Side-chain requirements of a nanobody directed at a Marinobacter nitrate reductase

The surface covered by the binder, on nitrate reductase from Marinobacter sp. BSs20148, is assembled from short helical segments, part of a strand and adjoining loops. It mixes charged side chains with aliphatic and aromatic ones. The binder is a nanobody (VHH), whose recognition loops are CDR1, CDR2 and CDR3.

Target sequence: MFQSFRKSTNELQAIERVIDWTKARFKLPTKATVMVAEINCQVPGCPPLETIIAFWSDAEIRYRIKLFKPVVDVTEDDLPISWLLPTLVDENDLFCDCC

Starting nanobody: QVQLVESGGGSVQAGGSLRLSCAASGNTFRLQLMGWFRQGPGKEREGVASIVPKGGITYYTDSVKGRFTISQDNAKNTIYLQMNSLKPEDTAMYFCAGAGSLGADLLRESYYNYWGRGTQVTVSS

Predicted structure:
Amino acid sequence: MFQSFRKSTNELQAIERVIDWTKARFKLPTKATVMVAEINCQVPGCPPLETIIAFWSDAEIRYRIKLFKPVVDVTEDDLPISWLLPTLVDENDLFCDCC
Amino acid sequence: QVQLVESGGGSVQAGGSLRLSCAASGNTFRLQLMGWFRQGPGKEREGVASIVPKGGITYYTDSVKGRFTISQDNAKNTIYLQMNSLKPEDTAMYFCAGAGSLGADLLRESYYNYWGRGTQVTVSS
Repeated sequence: MFQSFRKSTNELQAIERVIDWTKARFKLPTKATVMVAEINCQVPGCPPLETIIAFWSDAEIRYRIKLFKPVVDVTEDDLPISWLLPTLVDENDLFCDCC
Repeated sequence: QVQLVESGGGSVQAGGSLRLSCAASGNTFRLQLMGWFRQGPGKEREGVASIVPKGGITYYTDSVKGRFTISQDNAKNTIYLQMNSLKPEDTAMYFCAGAGSLGADLLRESYYNYWGRGTQVTVSS
């Protein structure tokens, strides 16, 4: 079956933590959309699993955080300090390239 | 991977200036944060200055504010540390460091994944 493609309970709990931390760090509304995805990377020199956090502001500006670790290893301190938000704008780098 | 190579260290009299360089090569697109750390004799390594290449945002430890300036040349994948008004207390091995994420503290050593070998700076009185 496809169990290797499904997230474990531990991974789902980690995703929920990261969503909550992201909303708190950047003071997002409770209904804000925050997406957390773990991607595989096979590019040499890159870690095999990376975590992508994408979220939108009320002005429909898309932000992206890339963490070079599996979602279960993400800590609250991995999230950028709040005043760095302008550096997180997701512009022409819309490709889903790892690393 | 990413390789970081420092240069520009040396000996100088108190009140003098030095400019350190750190050239990055390899998968440099991974570098979202770069910085300088130093380790003085018998001391733990401490953060000095950092720069977020996207946007050019800089951050400094209090003891160097107004004397040191971190800067970048994105065309050369290089950052610099201009050190003015040097004091004997600035004597240390200076390390260039890079990180793949920004984190909550721009000078926390544990957030940096890539390290150079260091360059010695000696300030004599």

Residues are numbered sequentially along each chain, without an antibody numbering scheme. All structures and binding effects described here are computed predictions, and none is an experimental observation. Each mutant is made from the running best and compared with it, beginning with the starting nanobody.

1. K54H+G103W weakens the modelled interaction. The swaps replace a CDR2 lysine with a shorter, mostly neutral histidine and put a bulky indole on a flexible CDR3 glycine. Neither this mutant nor its parent can be placed reliably on the target, so contacts cannot explain the decline. The starting design remains the running best.

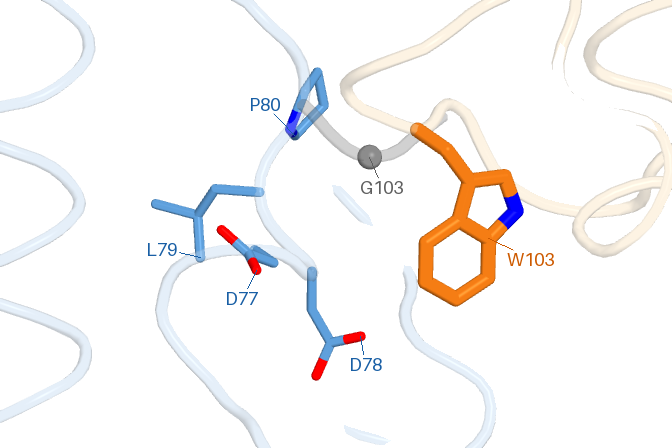
Swap G103W near target D77, D78, L79 and P80, with the old side chain in gray, the new one in orange and target residues in blue. Dashes in these pictures mark polar contacts in a single prediction; the discussion ignores those that don't recur across predictions.

2. With V52N, the modelled interaction again gets weaker. A small hydrophobic side chain in CDR2 becomes a polar amide, which is generally more costly to bury. The binding geometry is uncertain both before and after, leaving the cause open, and the swap is dropped.

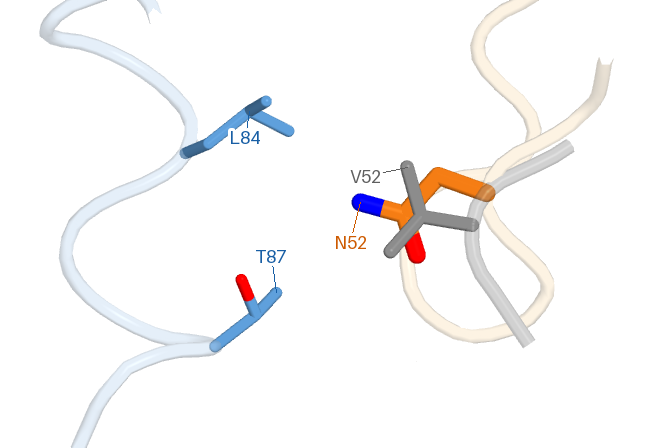
Swap V52N with target L84 and T87.

3. R30I+S101Q makes the modelled interaction stronger and becomes the running best. The nanobody now takes up a defined position: I30 in CDR1 rests against target C99, while Q101 in CDR3 contacts target L67 and hydrogen-bonds to target D78. Glutamine's longer reach and isoleucine's nonpolar surface may both help, but their contributions cannot be separated.

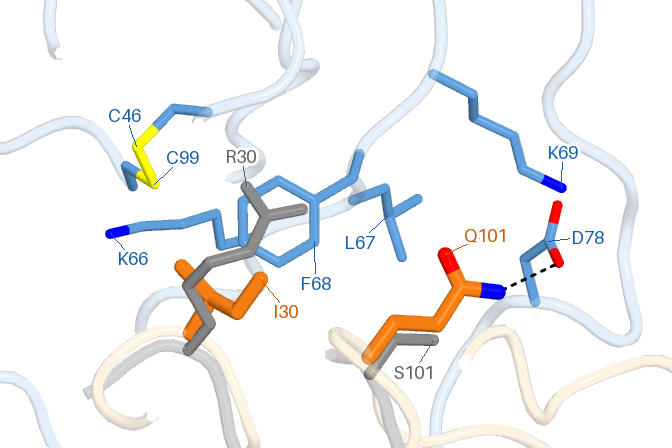
Swaps R30I+S101Q among target residues including L67, F68, D78 and C99.

4. The modelled interaction becomes much weaker with L102Y+G103I, which is discarded. In the running best, binder L102 lies against target P80 and L84, and the backbone of binder G103 hydrogen-bonds to that of target I81. The mutant has no dependable placement. Added bulk at either position could disturb this close approach of the main chains.

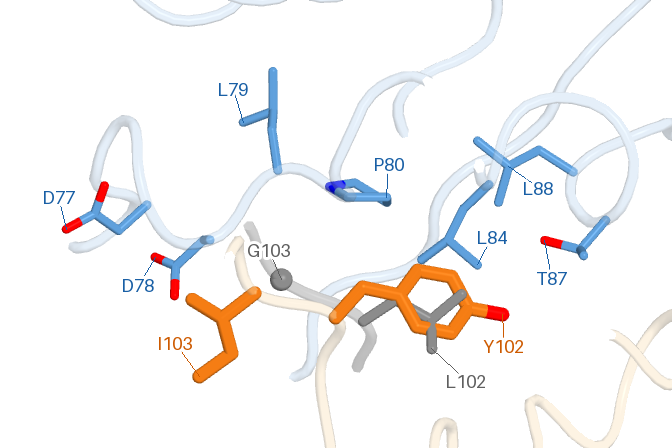
Swaps L102Y+G103I with target D77 to P80, L84, T87 and L88.

5. Q32Y+I57V gives a weaker modelled interaction and is not kept. Binder Q32 only grazes target K66 and F68, whereas binder I57 sits against target W83 and L84. Valine may cover that hydrophobic patch less well, or tyrosine may fit poorly, but the mutant's geometry is too uncertain to decide.

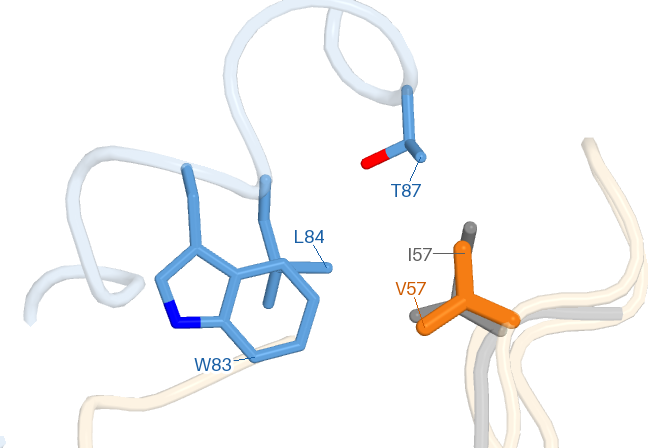
Swap I57V beside target W83, L84 and T87.

6. G103M+L106Y greatly weakens the modelled interaction, so the running best stands. Before the swaps, binder G103 pairs with the backbone of target I81 and binder L106 contacts target W83 and L84; afterwards no clear binding mode remains. A long methionine or a larger, more polar tyrosine may crowd this part of CDR3.

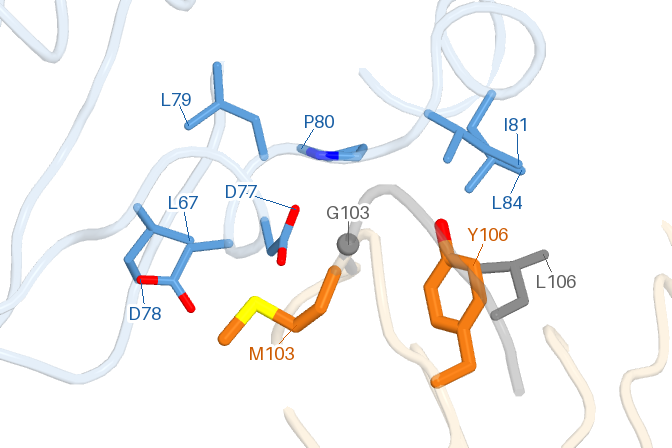
Swaps G103M+L106Y with target L67, D77 to I81 and L84.

7. Q32K+G103T leaves the modelled interaction about the same and is not carried forward. Binder K32 loses glutamine's marginal contacts, while T103 preserves the backbone bond to target I81. Elsewhere, binder K54 gains a salt bridge to target E91, and binder Q101 shifts from target L67 to F68. The backbone pairing evidently does not require glycine.

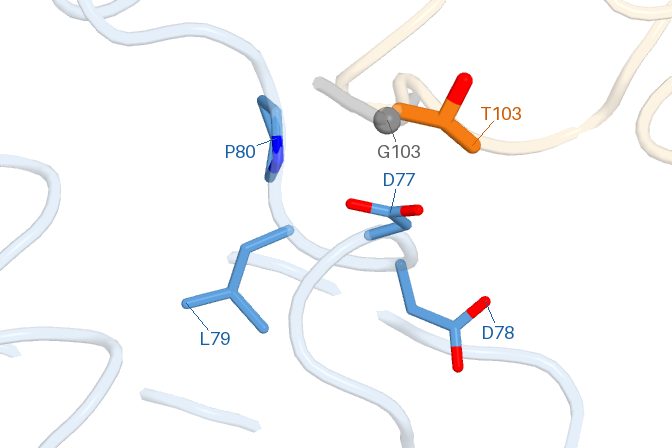
Swap G103T alongside target D77, D78, L79 and P80.

8. For L102H+A104V the modelled interaction is weaker, and both swaps are dropped. Binder L102 normally covers target P80 and L84, while binder A104 nestles against target D77 and forms main-chain hydrogen bonds with D77 and L79. The mutant cannot be positioned with confidence. Histidine's polarity and valine's branching near those bonds are both plausible causes.

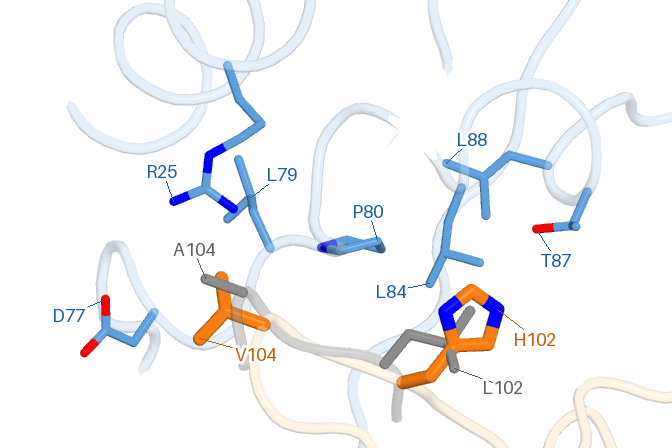
Swaps L102H+A104V among target residues including R25, D77, L79, P80 and L84.

9. A much weaker modelled interaction follows A104I+L106W, leaving the running best unchanged. The swaps enlarge both the alanine held against target D77 and L79 and the leucine lying on target W83 and L84. No reliable complex emerges, which suggests that at least one of these sites has little spare room.

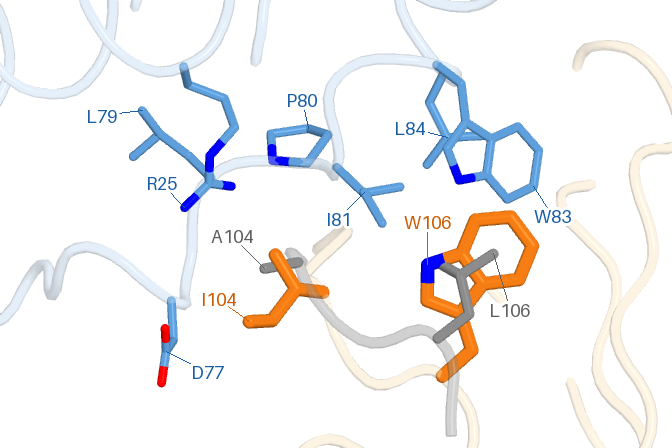
Swaps A104I+L106W among target residues including D77, L79, W83 and L84.

10. G103S strengthens the modelled interaction and enters the running best. Serine keeps the backbone bond to target I81. Around it, binder Q101 adds contact with target F68, and binder Y111 now touches and hydrogen-bonds to target D78. Being small but less flexible than glycine, serine probably steadies CDR3 and helps its neighbours settle.

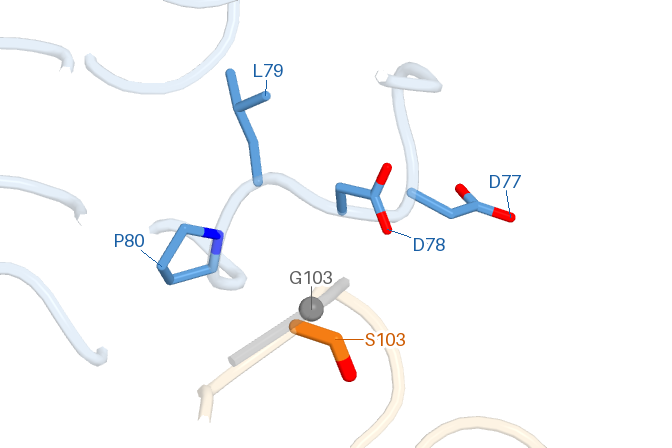
Swap G103S with target D77, D78, L79 and P80.

11. With F29E+S103N, the modelled interaction is essentially unchanged, and neither swap is retained. Binder F29 only brushes target F95 and C96, and glutamate makes no lasting contact in its place. Binder N103 maintains the backbone bond to target I81, consistent with a position that accepts several compact polar residues.

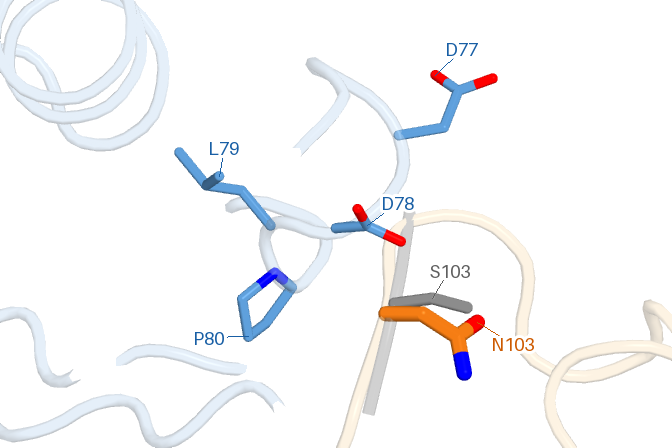
Swap S103N with target D77, D78, L79 and P80.

12. V52Y+A104V makes the modelled interaction far weaker and is rejected. Binder V52 lightly touches target L84 and T87, and binder A104 bonds to the backbone of target D77 and L79; the mutant has no well-defined placement. Every mutant with a branched residue at 104 has fared worse, suggesting crowding, although each carries a second swap that could be responsible.

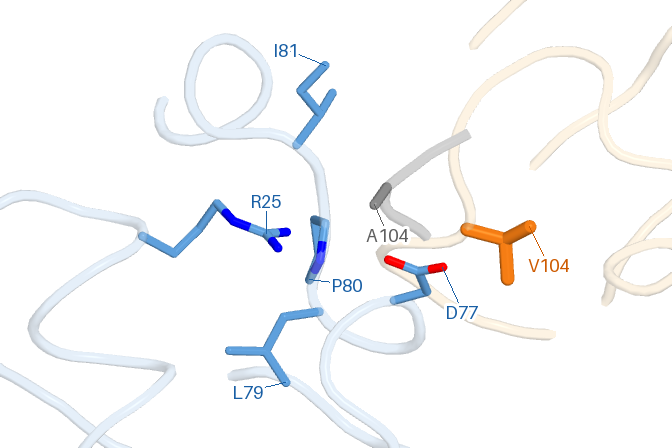
Swap A104V, laid onto the earlier design's pose, with target R25, D77, L79, P80 and I81.

13. V52T has no appreciable effect on the modelled interaction, so valine stays. Threonine turns valine's glancing contacts into steadier packing against target T87, which binder I57 also reaches. Its shape is close to that of valine, which may explain why it is tolerated, but the added contacts bring no evident benefit.

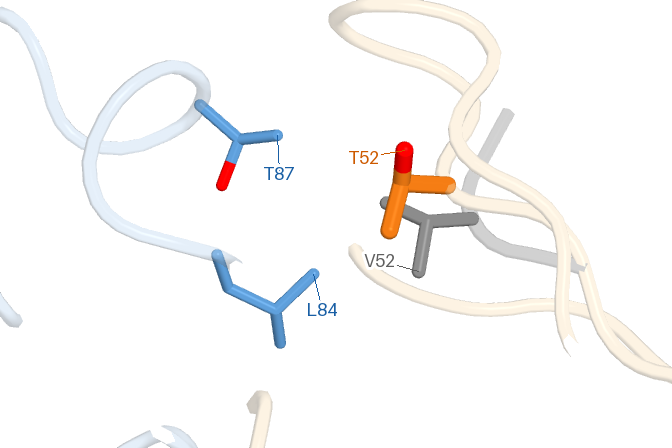
Swap V52T beside target L84 and T87.

14. The modelled interaction gets stronger with D105H, which joins the running best. The binder's aspartate has no persistent partner, whereas histidine lies against target D77 and hydrogen-bonds to it. Binder S103 also gains contact with target D78. The likely benefit is twofold: a negative charge near the target's aspartates is removed, and a hydrogen-bond donor takes its place.

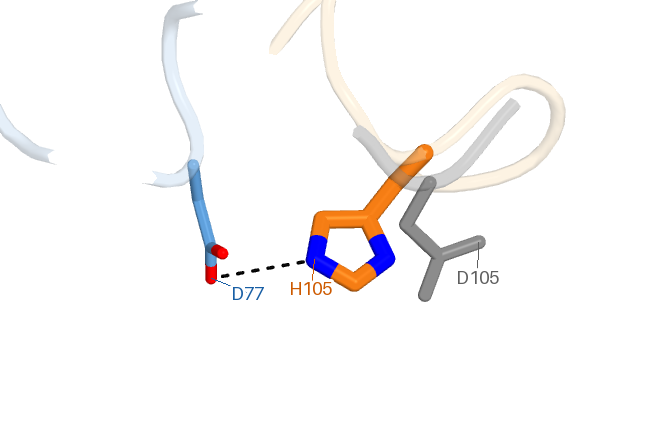
Swap D105H with target D77.

15. L102W sharply weakens the modelled interaction and is discarded. Leucine's fit against target P80 and L84 gives way to an unresolved binding geometry. Because this swap is made alone, the loss can be assigned to binder position 102, where the rigid indole is probably the wrong size and shape for the space.

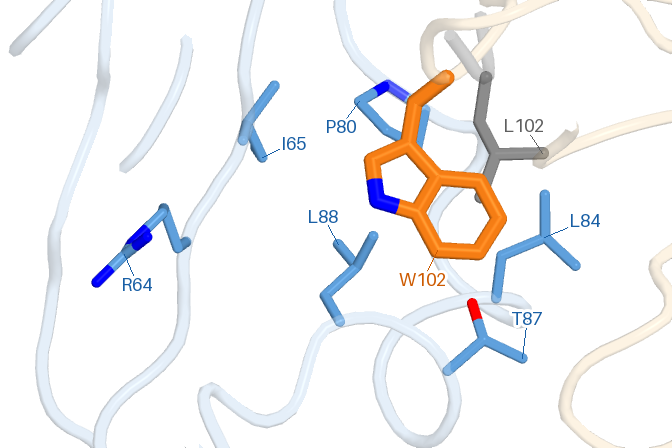
Swap L102W, laid onto the earlier design's pose, with target residues including I65, P80, L84 and L88.

16. After Y114E, the modelled interaction stays much as it was. The binder's tyrosine only skims target C99, and glutamate finds no stable partner. Indifference to so large a chemical change suggests that this end of CDR3 is peripheral. The running best keeps Y114.

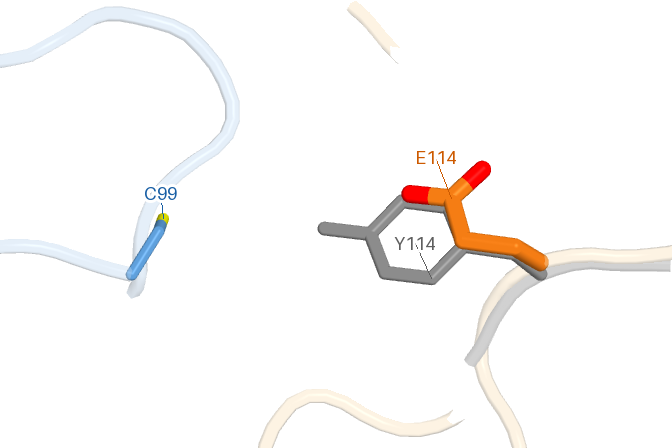
Swap Y114E with target C99.

17. I30H+I57Y yields a stronger modelled interaction and becomes the running best. Binder H30 retains isoleucine's contact with target C99. Binder Y57 keeps target W83 and L84 and extends across P86 and T87, while binder V52 shifts from target T87 to L84. The tyrosine ring's broader coverage is a plausible explanation, though neither swap is tested alone.

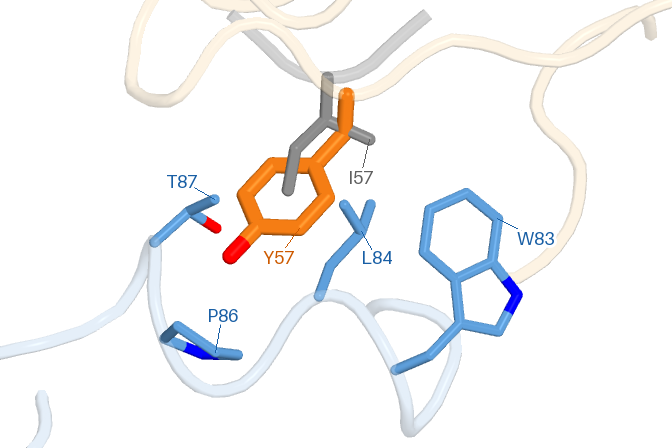
Swap I57Y with target W83, L84, P86 and T87.

18. The reversion S103G weakens the modelled interaction, and serine is kept. Glycine still bonds to the backbone of target I81 but loses serine's contact with target D78. Together with mutant 10, this indicates that the small side chain contributes in its own right, perhaps through both packing and loop restraint.

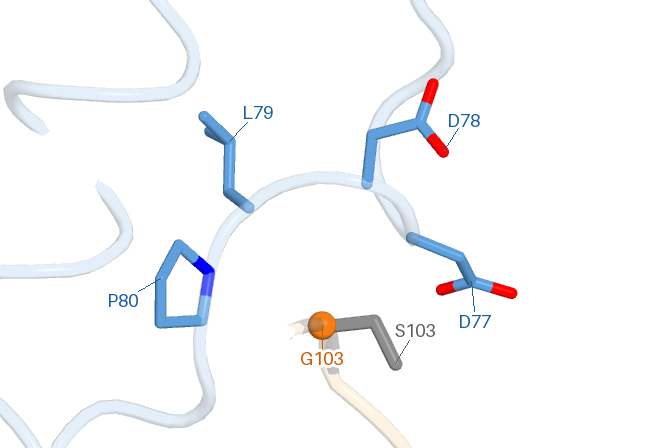
Swap S103G with target D77, D78, L79 and P80.

19. L102H on its own leaves the modelled interaction much weaker and is not adopted. Histidine abandons target P80 and L84 for I65 and L88, and hydrogen-bonds to the backbone of target K66. Other new contacts appear, but binder S103 loses its backbone bond to target I81, and binder V52 and Q101 lose target L84 and L67, respectively. The rearrangement apparently cannot make up for leucine's hydrophobic fit and the original backbone pairing.

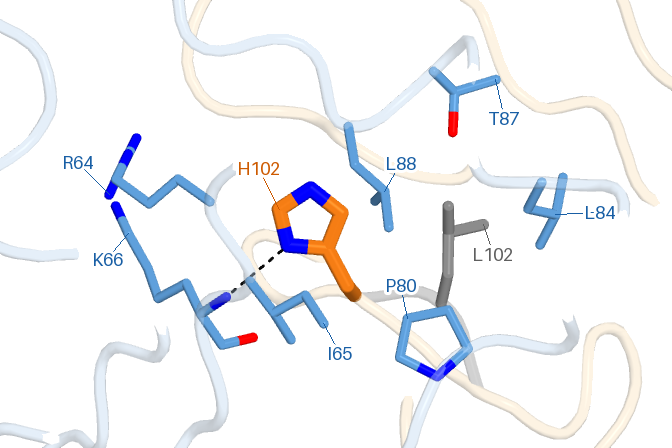
Swap L102H among target residues including I65, K66, P80, L84 and L88.

The best design overall is mutant 17, which carries R30H+I57Y+S101Q+G103S+D105H relative to the start. Its modelled interaction is far stronger than that of the starting nanobody, and its interface is predicted with confidence.

Final nanobody: QVQLVESGGGSVQAGGSLRLSCAASGNTFHLQLMGWFRQGPGKEREGVASIVPKGGYTYYTDSVKGRFTISQDNAKNTIYLQMNSLKPEDTAMYFCAGAGQLSAHLLRESYYNYWGRGTQVTVSS

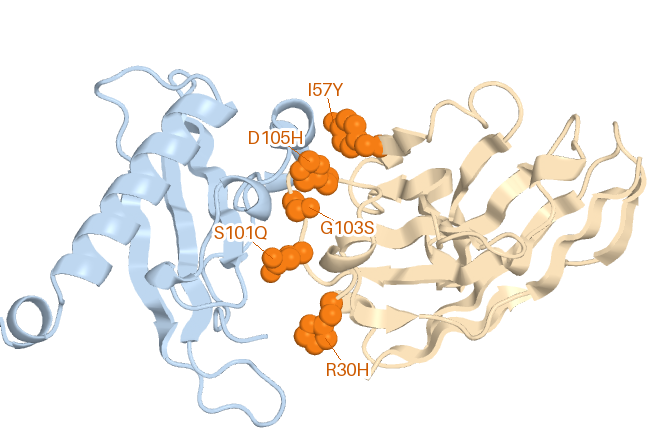
The whole final complex, with the target in pale blue, the binder in pale orange and side chains that differ from the start as orange spheres.

The predictions favor a binder whose CDR3 runs closely along target D77 to I81, held by main-chain hydrogen bonds from binder positions 103 and 104. A compact polar residue, particularly serine, suits 103, and alanine suits 104. Leucine is preferred at 102, against target P80 and L84, and the neighbouring binder Q101 reaches target L67 and F68. The target's acidic D77 and D78 are met by hydrogen-bond donors and positive charge: binder H105 and Y111 supply hydrogen bonds, and binder R108 forms a salt bridge with target D77.

The hydrophobic patch at target W83 and L84 is best covered by binder L106 and Y57, with a small branched residue at 52 alongside. At the margin, binder K54 bonds to the backbone of target T87 and V89 and pairs with target E91, while binder H30 rests on target C99. Binder positions 29 and 114 appear to matter little. The predictions argue against histidine or tryptophan at 102, glycine at 103, aspartate at 105 and, in the starting background, asparagine at 52. Large hydrophobic residues at 103, branched ones at 104 and aromatic ones at 106 also look unfavorable, although that evidence comes only from paired swaps.